Biochemist: This site asks a binder to cover exposed β-strands where greasy side chains lie among charged and polar ones. The target is a transposase family protein from Bacillaceae, possibly a single domain of it, and the binder is an 88-residue minibinder.

The target sequence: MRETLKQLDSRLNVVYIIHHSQLLELVVFLESKSSKCPECNDYTSKRHSAYMRKIFDLPFQNKAVILHVKSYKWFCENDTCKRKIFTERLPWIDCHRRTKRLEEALRTIVFSTSAVQAEHVCRSLKMPVSHDTLLRLVYRTSLLRRESPFHRYR

The starting design: GEEEESEEEEEKLIDAFEMALFVLEIMGRSILEAAKEGSSSVKKKVKQLKEMLEILKELYERVAKNNPRLRKRYERVMKFLTKVLEAL

Predicted structure:
């Protein structure tokens, strides 16, 4: 498990693991002393506050995985920047709810099969995605493939 | 020097306190879920929670007792955990 997490970010450290029958919850933190403002790109080391982010990741050993990532809000120290406080940006997180690697796997499944089969595959692989999210992914995939003879999604 | 080392040590203790609060909140929710499922793991989870609570209380006395923001967070988490334990 630790090596799999270091592929996401080498700064990740596991503090605690909570075991469930179908789910692993990992409490992790990042060894980070600075962050880059998304508006002005200046670095700051002045922390505002800490909070937890709930991020879904690829399944591990037939269990779904949730990462609870201790994250920081930071003060932007650039007086000319309109941003005063910002959240830490992590390049391996998509849409604030999933890792990019999970998102890529979901897109691959949705692109490769029908909506019914995509739902079945995700359930079987322990990929915790909401029904609404799956439908949106399927719909977007159907639009991208509408020149295919198999574009039958209503 | 000694002031710089003391400030760094206090900052690490505050980070540990905040992490303990986050872990305990997640552990509390895990206990509630296990209890609803009738899981045999509830007793083990409660034991782990109580062990972490002892660590939190020690950290509280060192860094949070006289800090209103940290004290308020502590009280909120302790209220939640009390409700979790009473629900068992």
């Amino acid at each position: 498990m630790r090596e799999t997490l270091k592929q996401l970010d080498s700064r990740l450290n596991v503090v605690y693991i909570i075991h469930h029958s179908q789910l692993l919850e990992l409490v992790v933190f990042l060894e980070s002393k600075s962050s880059k403002c998304p508006e002005c790109n200046d670095y700051t080391s002045k922390r505002h506050s800490a909070y937890m982010r709930k991020i879904f990741d690829l399944p591990f050993q037939n269990k779904a995985v949730i990462l609870h990532v201790k994250s920081y809000k930071w003060f932007c120290e650039n007086d000319t920047c309109k941003r005063k406080i910002f959240t830490e940006r992590l390049p391996w997180i998509d849409c604030h709810r999933r890792t990019k690697r999970l998102e890529e796997a979901l897109r691959t499944i949705v692109f490769s099969t029908s909506a019914v089969q995509a739902e079945h595959v995700c359930r079987s692989l322990k990929m915790p995605v909401s029904h609404d999210t799956l439908l949106r992914l399927v719909y977007r995939t159907s639009l991208l493939r509408r020149e295919s003879p198999f574009h039958r999604y209503r | 020097g000694e002031e710089e080392e003391s400030e760094e040590e206090e900052e690490k203790l505050i980070d540990a306190f905040e992490m303990a609060l986050f872990v305990l909140e997640i552990m509390g929710r895990s206990i509630l879920e296990a209890a609803k499922e009738g899981s045999s793991s509830v007793k083990k989870k409660v034991k782990q929670l109580k062990e972490m609570l002892e660590i939190l209380k020690e950290l509280y006395e060192r860094v949070a007792k006289n800090n209103p923001r940290l004290r308020k967070r502590y009280e909120r988490v302790m209220k939640f955990l009390t409700k979790v334990l009473e629900a068992l």

How do they meet?

Structural biologist: All the structures and binding outcomes here are computed, not measured. From the binder's first helix, Met19, Phe22, Val23, Ile26 and Met27 rest on a target surface that includes Tyr16, Ile18, Val27, His68 and Lys70. Binder Asp15 and Glu18 form salt bridges with target Arg47 and Lys70 respectively, and Gln48, in the second helix, hydrogen-bonds to target Tyr16.

Biochemist: What happens if the binder has phenylalanine in place of Val23, proline in place of Ile26 and serine in place of Glu33?

Structural biologist: That variant is predicted to bind far worse, and cannot be placed reliably. Val23 originally touches target Tyr16 and Val27, Ile26 touches target Ile18 and His68, and Glu33 has no steady partner. Proline may disrupt the helix, but the substitutions cannot be judged separately.

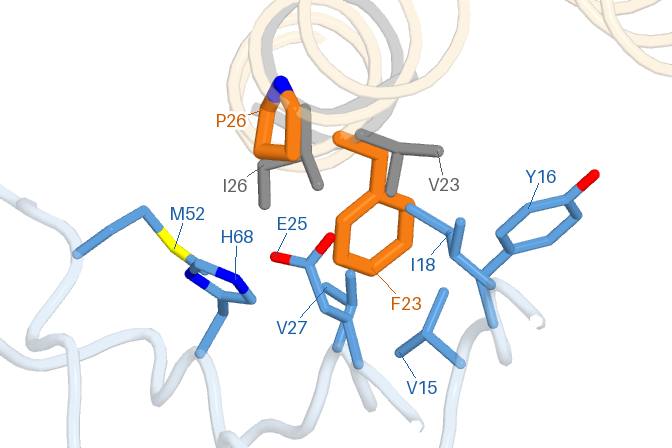
Phenylalanine in place of Val23 and proline in place of Ile26, overlaid on the earlier pose, with old side chains gray, new ones orange and target residues including Tyr16, Ile18 and Val27 blue. Throughout, dashed lines are the polar contacts of just the one model drawn; the discussion ignores those that don't recur across predictions.

Biochemist: And glutamate in place of Met19?

Structural biologist: It is expected to reduce affinity sharply. Methionine lies against target Val15, Phe29 and Lys70, whereas glutamate leaves no dependable pose. Burying a carboxylate there probably costs more than the nearby lysine repays.

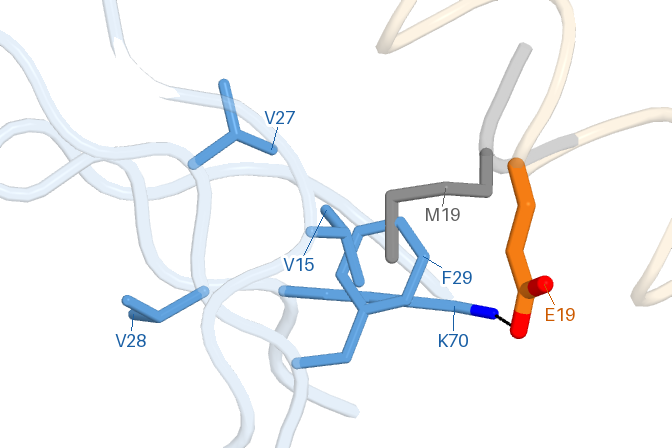
Glutamate in place of Met19, near target Val15, Phe29 and Lys70.

Biochemist: What about histidine in place of Phe22, glutamate in place of Val23 and proline in place of Ile26?

Structural biologist: This is a much poorer predicted binder, of uncertain placement. Phe22 normally contacts target Ala50, Tyr51, Met52 and Lys70. The nonpolar face becomes more polar while proline removes a helical hydrogen bond, and either could be responsible.

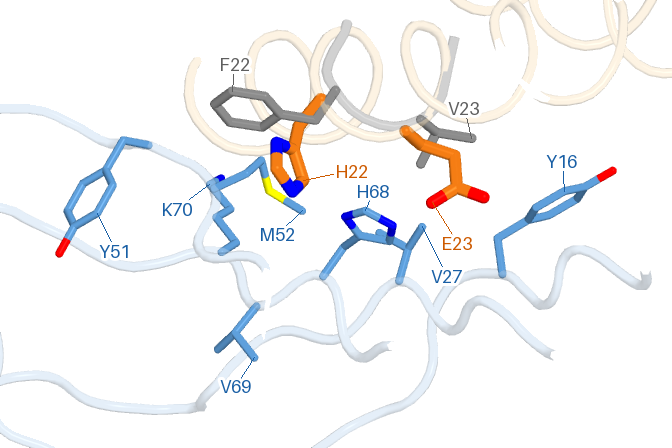
Histidine in place of Phe22 and glutamate in place of Val23, overlaid on the earlier pose beside target Tyr16, Val27 and Met52.

Biochemist: How does glutamate in place of Phe22 fare?

Structural biologist: Predicted binding is about the same, so the starting design remains the incumbent. Glutamate gives up most of the ring's contacts but still touches target Met52 and adds a hydrogen bond to target His68. That bond, with small shifts elsewhere, may offset the lost packing.

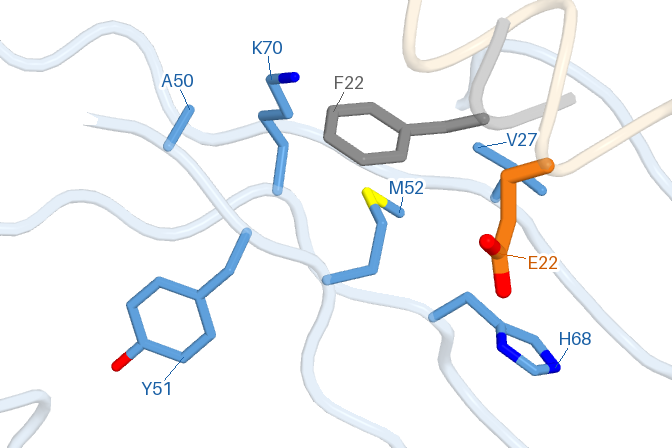
Glutamate in place of Phe22, with target Tyr51, Met52, His68 and Lys70.

Biochemist: And arginine in place of Met27?

Structural biologist: The modelled interface deteriorates severely. Methionine rests against target Tyr16, and with arginine no convincing arrangement emerges. The patch around that ring seems to prefer a neutral, nonpolar partner.

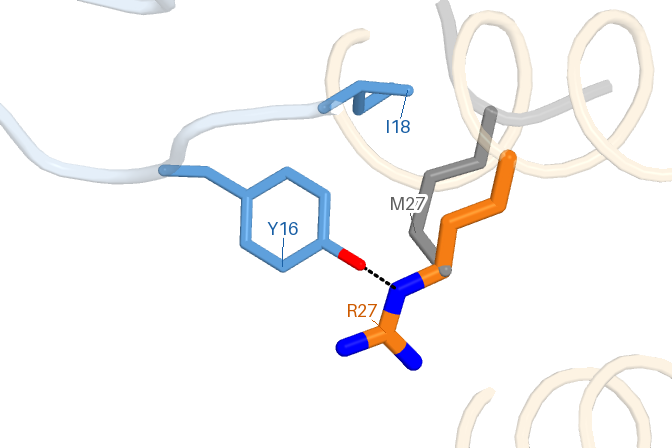
Arginine in place of Met27, beside target Tyr16 and Ile18.

Biochemist: What does tryptophan in place of Val23 do?

Structural biologist: It underperforms in silico. Valine's fit against target Tyr16 and Val27 gives way to an uncertain pose. Tryptophan is also hydrophobic, so its bulk is the likelier difficulty.

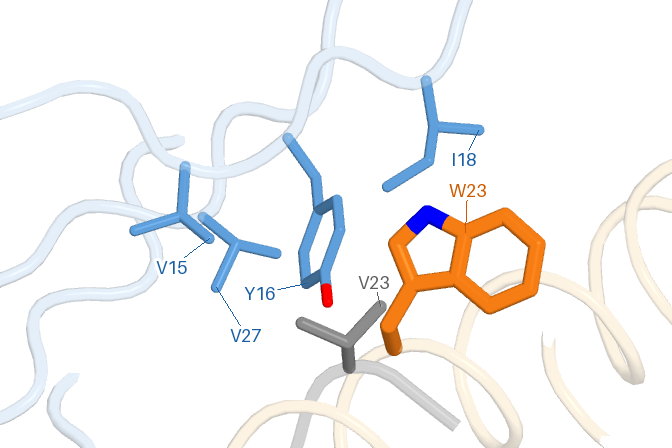
Tryptophan in place of Val23, near target Tyr16 and Val27.

Biochemist: On the second helix, what about methionine in place of Gln48?

Structural biologist: That is a poorer predicted binder. Methionine touches target Tyr16 but loses glutamine's hydrogen bond to it, and binder Phe22 loses contact with target Ala50. The new packing apparently fails to make up the difference.

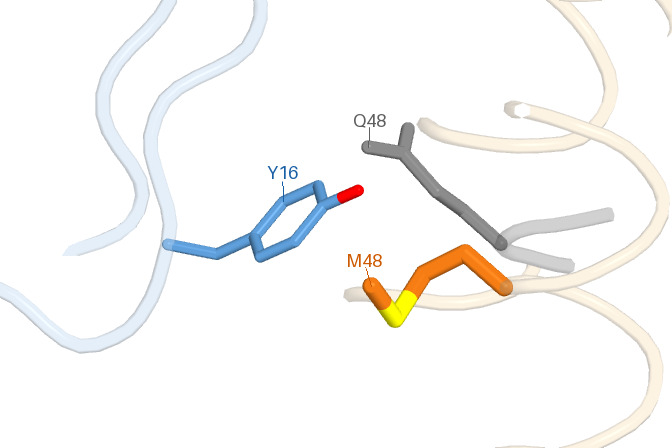
Methionine in place of Gln48, beside target Tyr16.

Biochemist: And arginine in place of Met19?

Structural biologist: The variant is predicted to bind much worse. No trustworthy pose replaces methionine's packing against target Val15, Phe29 and Lys70. Arginine would bring a charge to largely nonpolar surroundings, and might also repel the lysine.

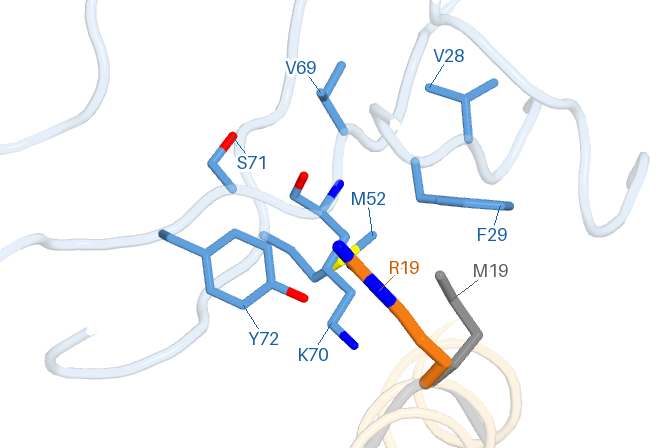
Arginine in place of Met19, overlaid on the earlier pose near target Phe29, Lys70 and Tyr72.

Biochemist: What comes of asparagine in place of Ile26?

Structural biologist: It is expected to reduce affinity greatly. Isoleucine covers target Ile18 and His68, while the asparagine variant has no reliable placement. A small polar amide is presumably a poor cover for Ile18, and asparagine is also less at home in helices.

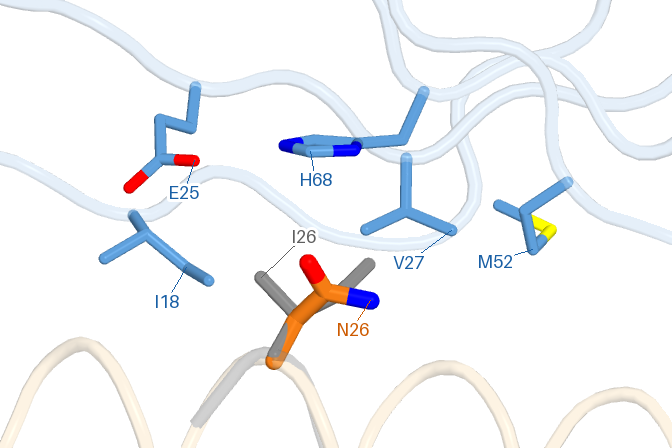
Asparagine in place of Ile26, overlaid on the earlier pose by target Ile18 and His68.

Biochemist: And aspartate in place of Met19?

Structural biologist: It underperforms badly in silico, with no credible pose to preserve methionine's contacts. Glutamate, arginine and aspartate all fare alike, which suggests that the patch by target Val15 and Phe29 disfavors charge of either sign.

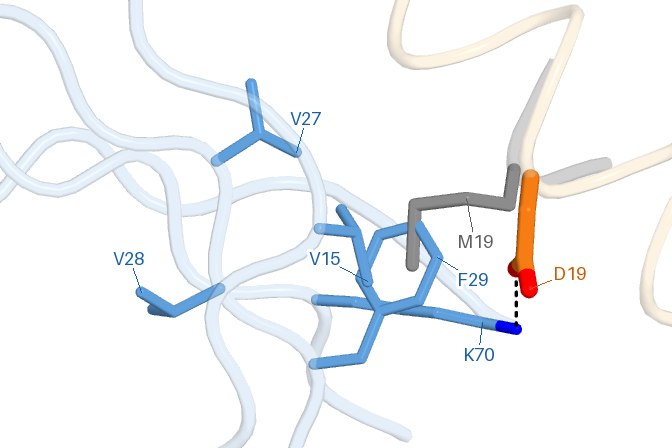
Aspartate in place of Met19, near target Val15, Phe29 and Lys70.

Biochemist: Suppose we have aspartate in place of Glu18, leucine in place of Phe22 and methionine in place of Val23?

Structural biologist: The result is a far poorer predicted binder. Its position is too uncertain to trace Glu18's salt bridge to target Lys70, or the packing of positions 22 and 23 against target Met52 and Val27. Each substitution keeps its chemical class, so reach and shape may matter, though none can be blamed individually.

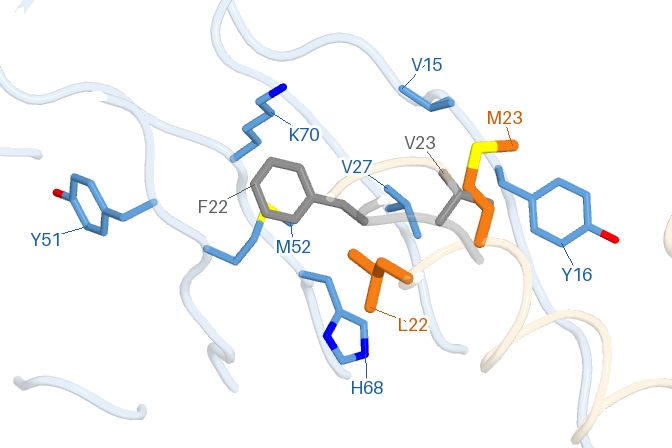
Leucine in place of Phe22 and methionine in place of Val23, with target Tyr16, Val27 and Met52.

Biochemist: What about alanine in place of Ser30?

Structural biologist: The modelled interface improves, and this variant becomes the incumbent. Serine, further along the first helix, only grazes target Ile18 and His20; alanine grazes those and target Glu25. Binder Met27 gains contact with target Ile18, and binder Met52 with target Tyr16, although Glu18 loses its salt bridge. Alanine may help by steadying the helix and offering Ile18 a small nonpolar neighbor.

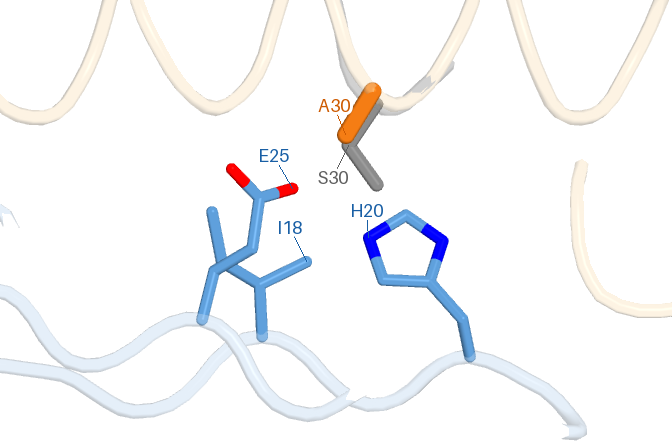
Alanine in place of Ser30, near target Ile18, His20 and Glu25.

Biochemist: On that background, what does leucine in place of Ile26 do?

Structural biologist: It is expected to enhance affinity, and is carried forward with Ala30. Leucine touches target Ile18 and His68 just as isoleucine does, but binder Phe22 now reaches target Val27 and His68. Binder Asp15 switches its salt bridge from target Arg47 to Lys70, losing its hydrogen bond to that lysine, and Met19 leaves target Phe29. Leucine's different branching may let the helix settle more comfortably.

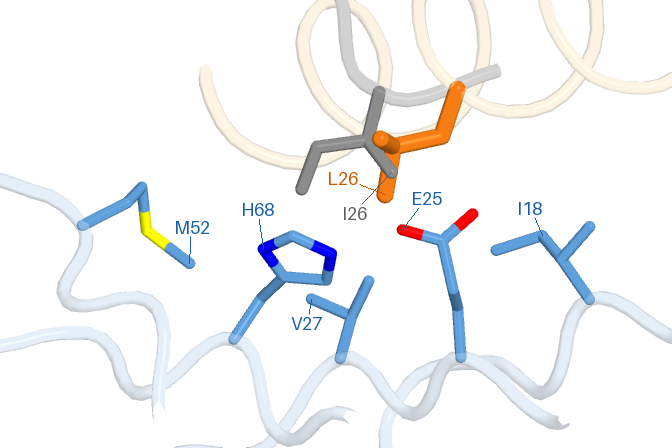
Leucine in place of Ile26, with target Ile18, Val27 and His68.

Biochemist: And leucine in place of Ala30?

Structural biologist: That variant is predicted to bind far worse than the incumbent. Alanine's light touch on target Ile18 and His20 gives way to an unresolved pose. Since serine and alanine both fit, there is probably room for only a small side chain.

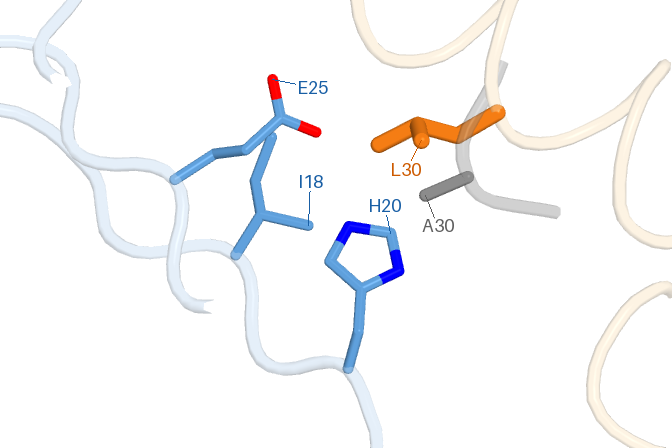
Leucine in place of Ala30, near target Ile18, His20 and Glu25.

Biochemist: How about methionine in place of Leu26?

Structural biologist: It underperforms by a wide margin in silico. Yet methionine keeps target Ile18 and His68 and adds Glu25 and Val27, while binder Glu11 and Asp15 gain salt bridges to target Arg47. The contacts do not explain this result.

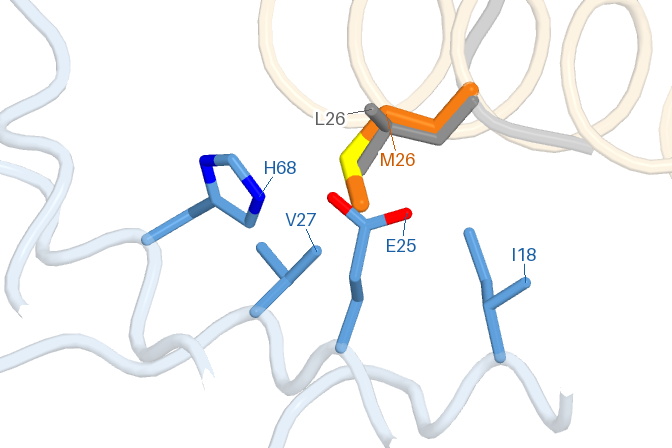
Methionine in place of Leu26, with target Ile18, Glu25, Val27 and His68.

Biochemist: And alanine in place of Gln48?

Structural biologist: Expected affinity is essentially unchanged, and the incumbent keeps its glutamine. In this background Gln48 only brushes target Tyr16, as does alanine, so there appears to be little to lose by shortening it.

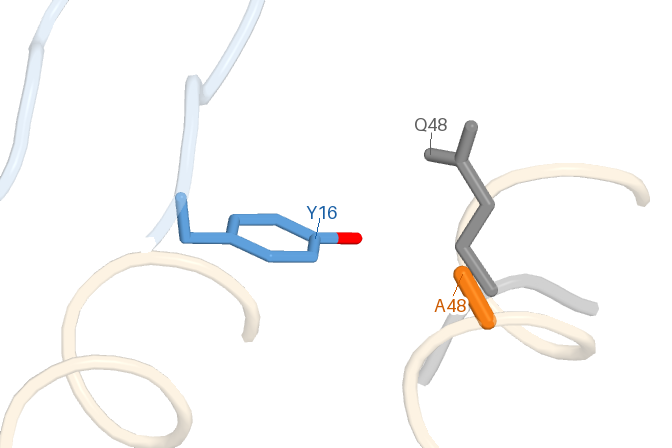
Alanine in place of Gln48, beside target Tyr16.

Biochemist: What happens with glutamate in place of Asp15, tyrosine in place of Phe22 and isoleucine in place of Val23?

Structural biologist: This is a better predicted binder, and it becomes the incumbent. Glu15 keeps the salt bridge to target Lys70, and Ile23 the packing against target Tyr16 and Val27. Tyr22 loses target Val27 but stays against target Met52 and His68, adding a hydrogen bond to the histidine. Binder Glu37 also gains one to target Ser21. The new bonds may contribute, but the credit belongs to the substitutions together.

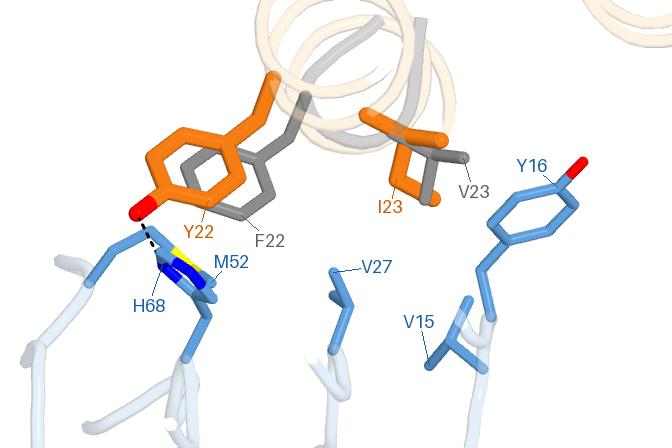
Tyrosine in place of Phe22 and isoleucine in place of Val23, with target Tyr16, Val27, Met52 and His68.

Biochemist: Which design is best overall?

Structural biologist: That one, carrying Glu15, Tyr22, Ile23, Leu26 and Ala30. It is predicted to bind far better than the starting design, and its interface is modelled with confidence.

Its sequence: GEEEESEEEEEKLIEAFEMALYILELMGRAILEAAKEGSSSVKKKVKQLKEMLEILKELYERVAKNNPRLRKRYERVMKFLTKVLEAL

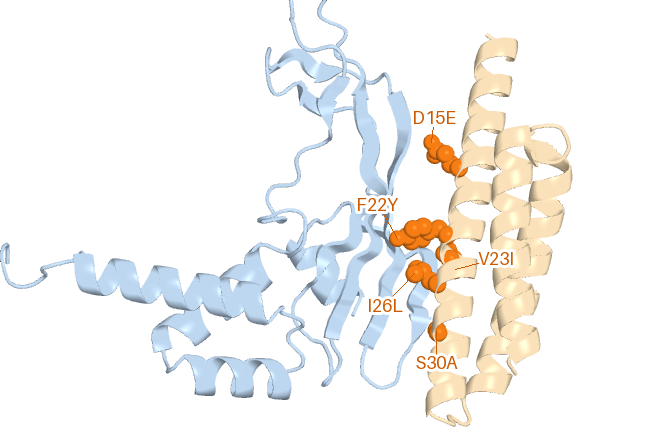
The whole final complex, with the target pale blue, the binder pale orange and side chains that differ from the start as orange spheres.

Biochemist: So what does this target want from a binder?

Structural biologist: The predictions favor a helix with a closely fitted nonpolar face. Binder Met19 lies on target Val27 and Lys70, Ile23 on target Tyr16 and Val27, Leu26 on target Ile18 and His68, and Met27 on target Tyr16, which binder Met52 also touches. Position 26 does best with leucine, and position 30 with a residue as small as alanine.

Around that face, the favored design supplies polar partners: an acid at 15 for target Lys70, and hydrogen bonds from Glu33, Glu37 and Lys45 to target His20, Ser21 and the His19 backbone respectively. Binder position 22 accepts phenylalanine, glutamate or tyrosine, with tyrosine offering both ring packing and a hydrogen bond to target His68.

In the binder, the predictions disfavor charge at 19, arginine at 27, tryptophan at 23, leucine at 30, asparagine or methionine at 26, methionine at 48 and probably proline within the helix. A longer or greasier side chain is not enough to improve predicted binding; its shape apparently has to suit the surface beneath it.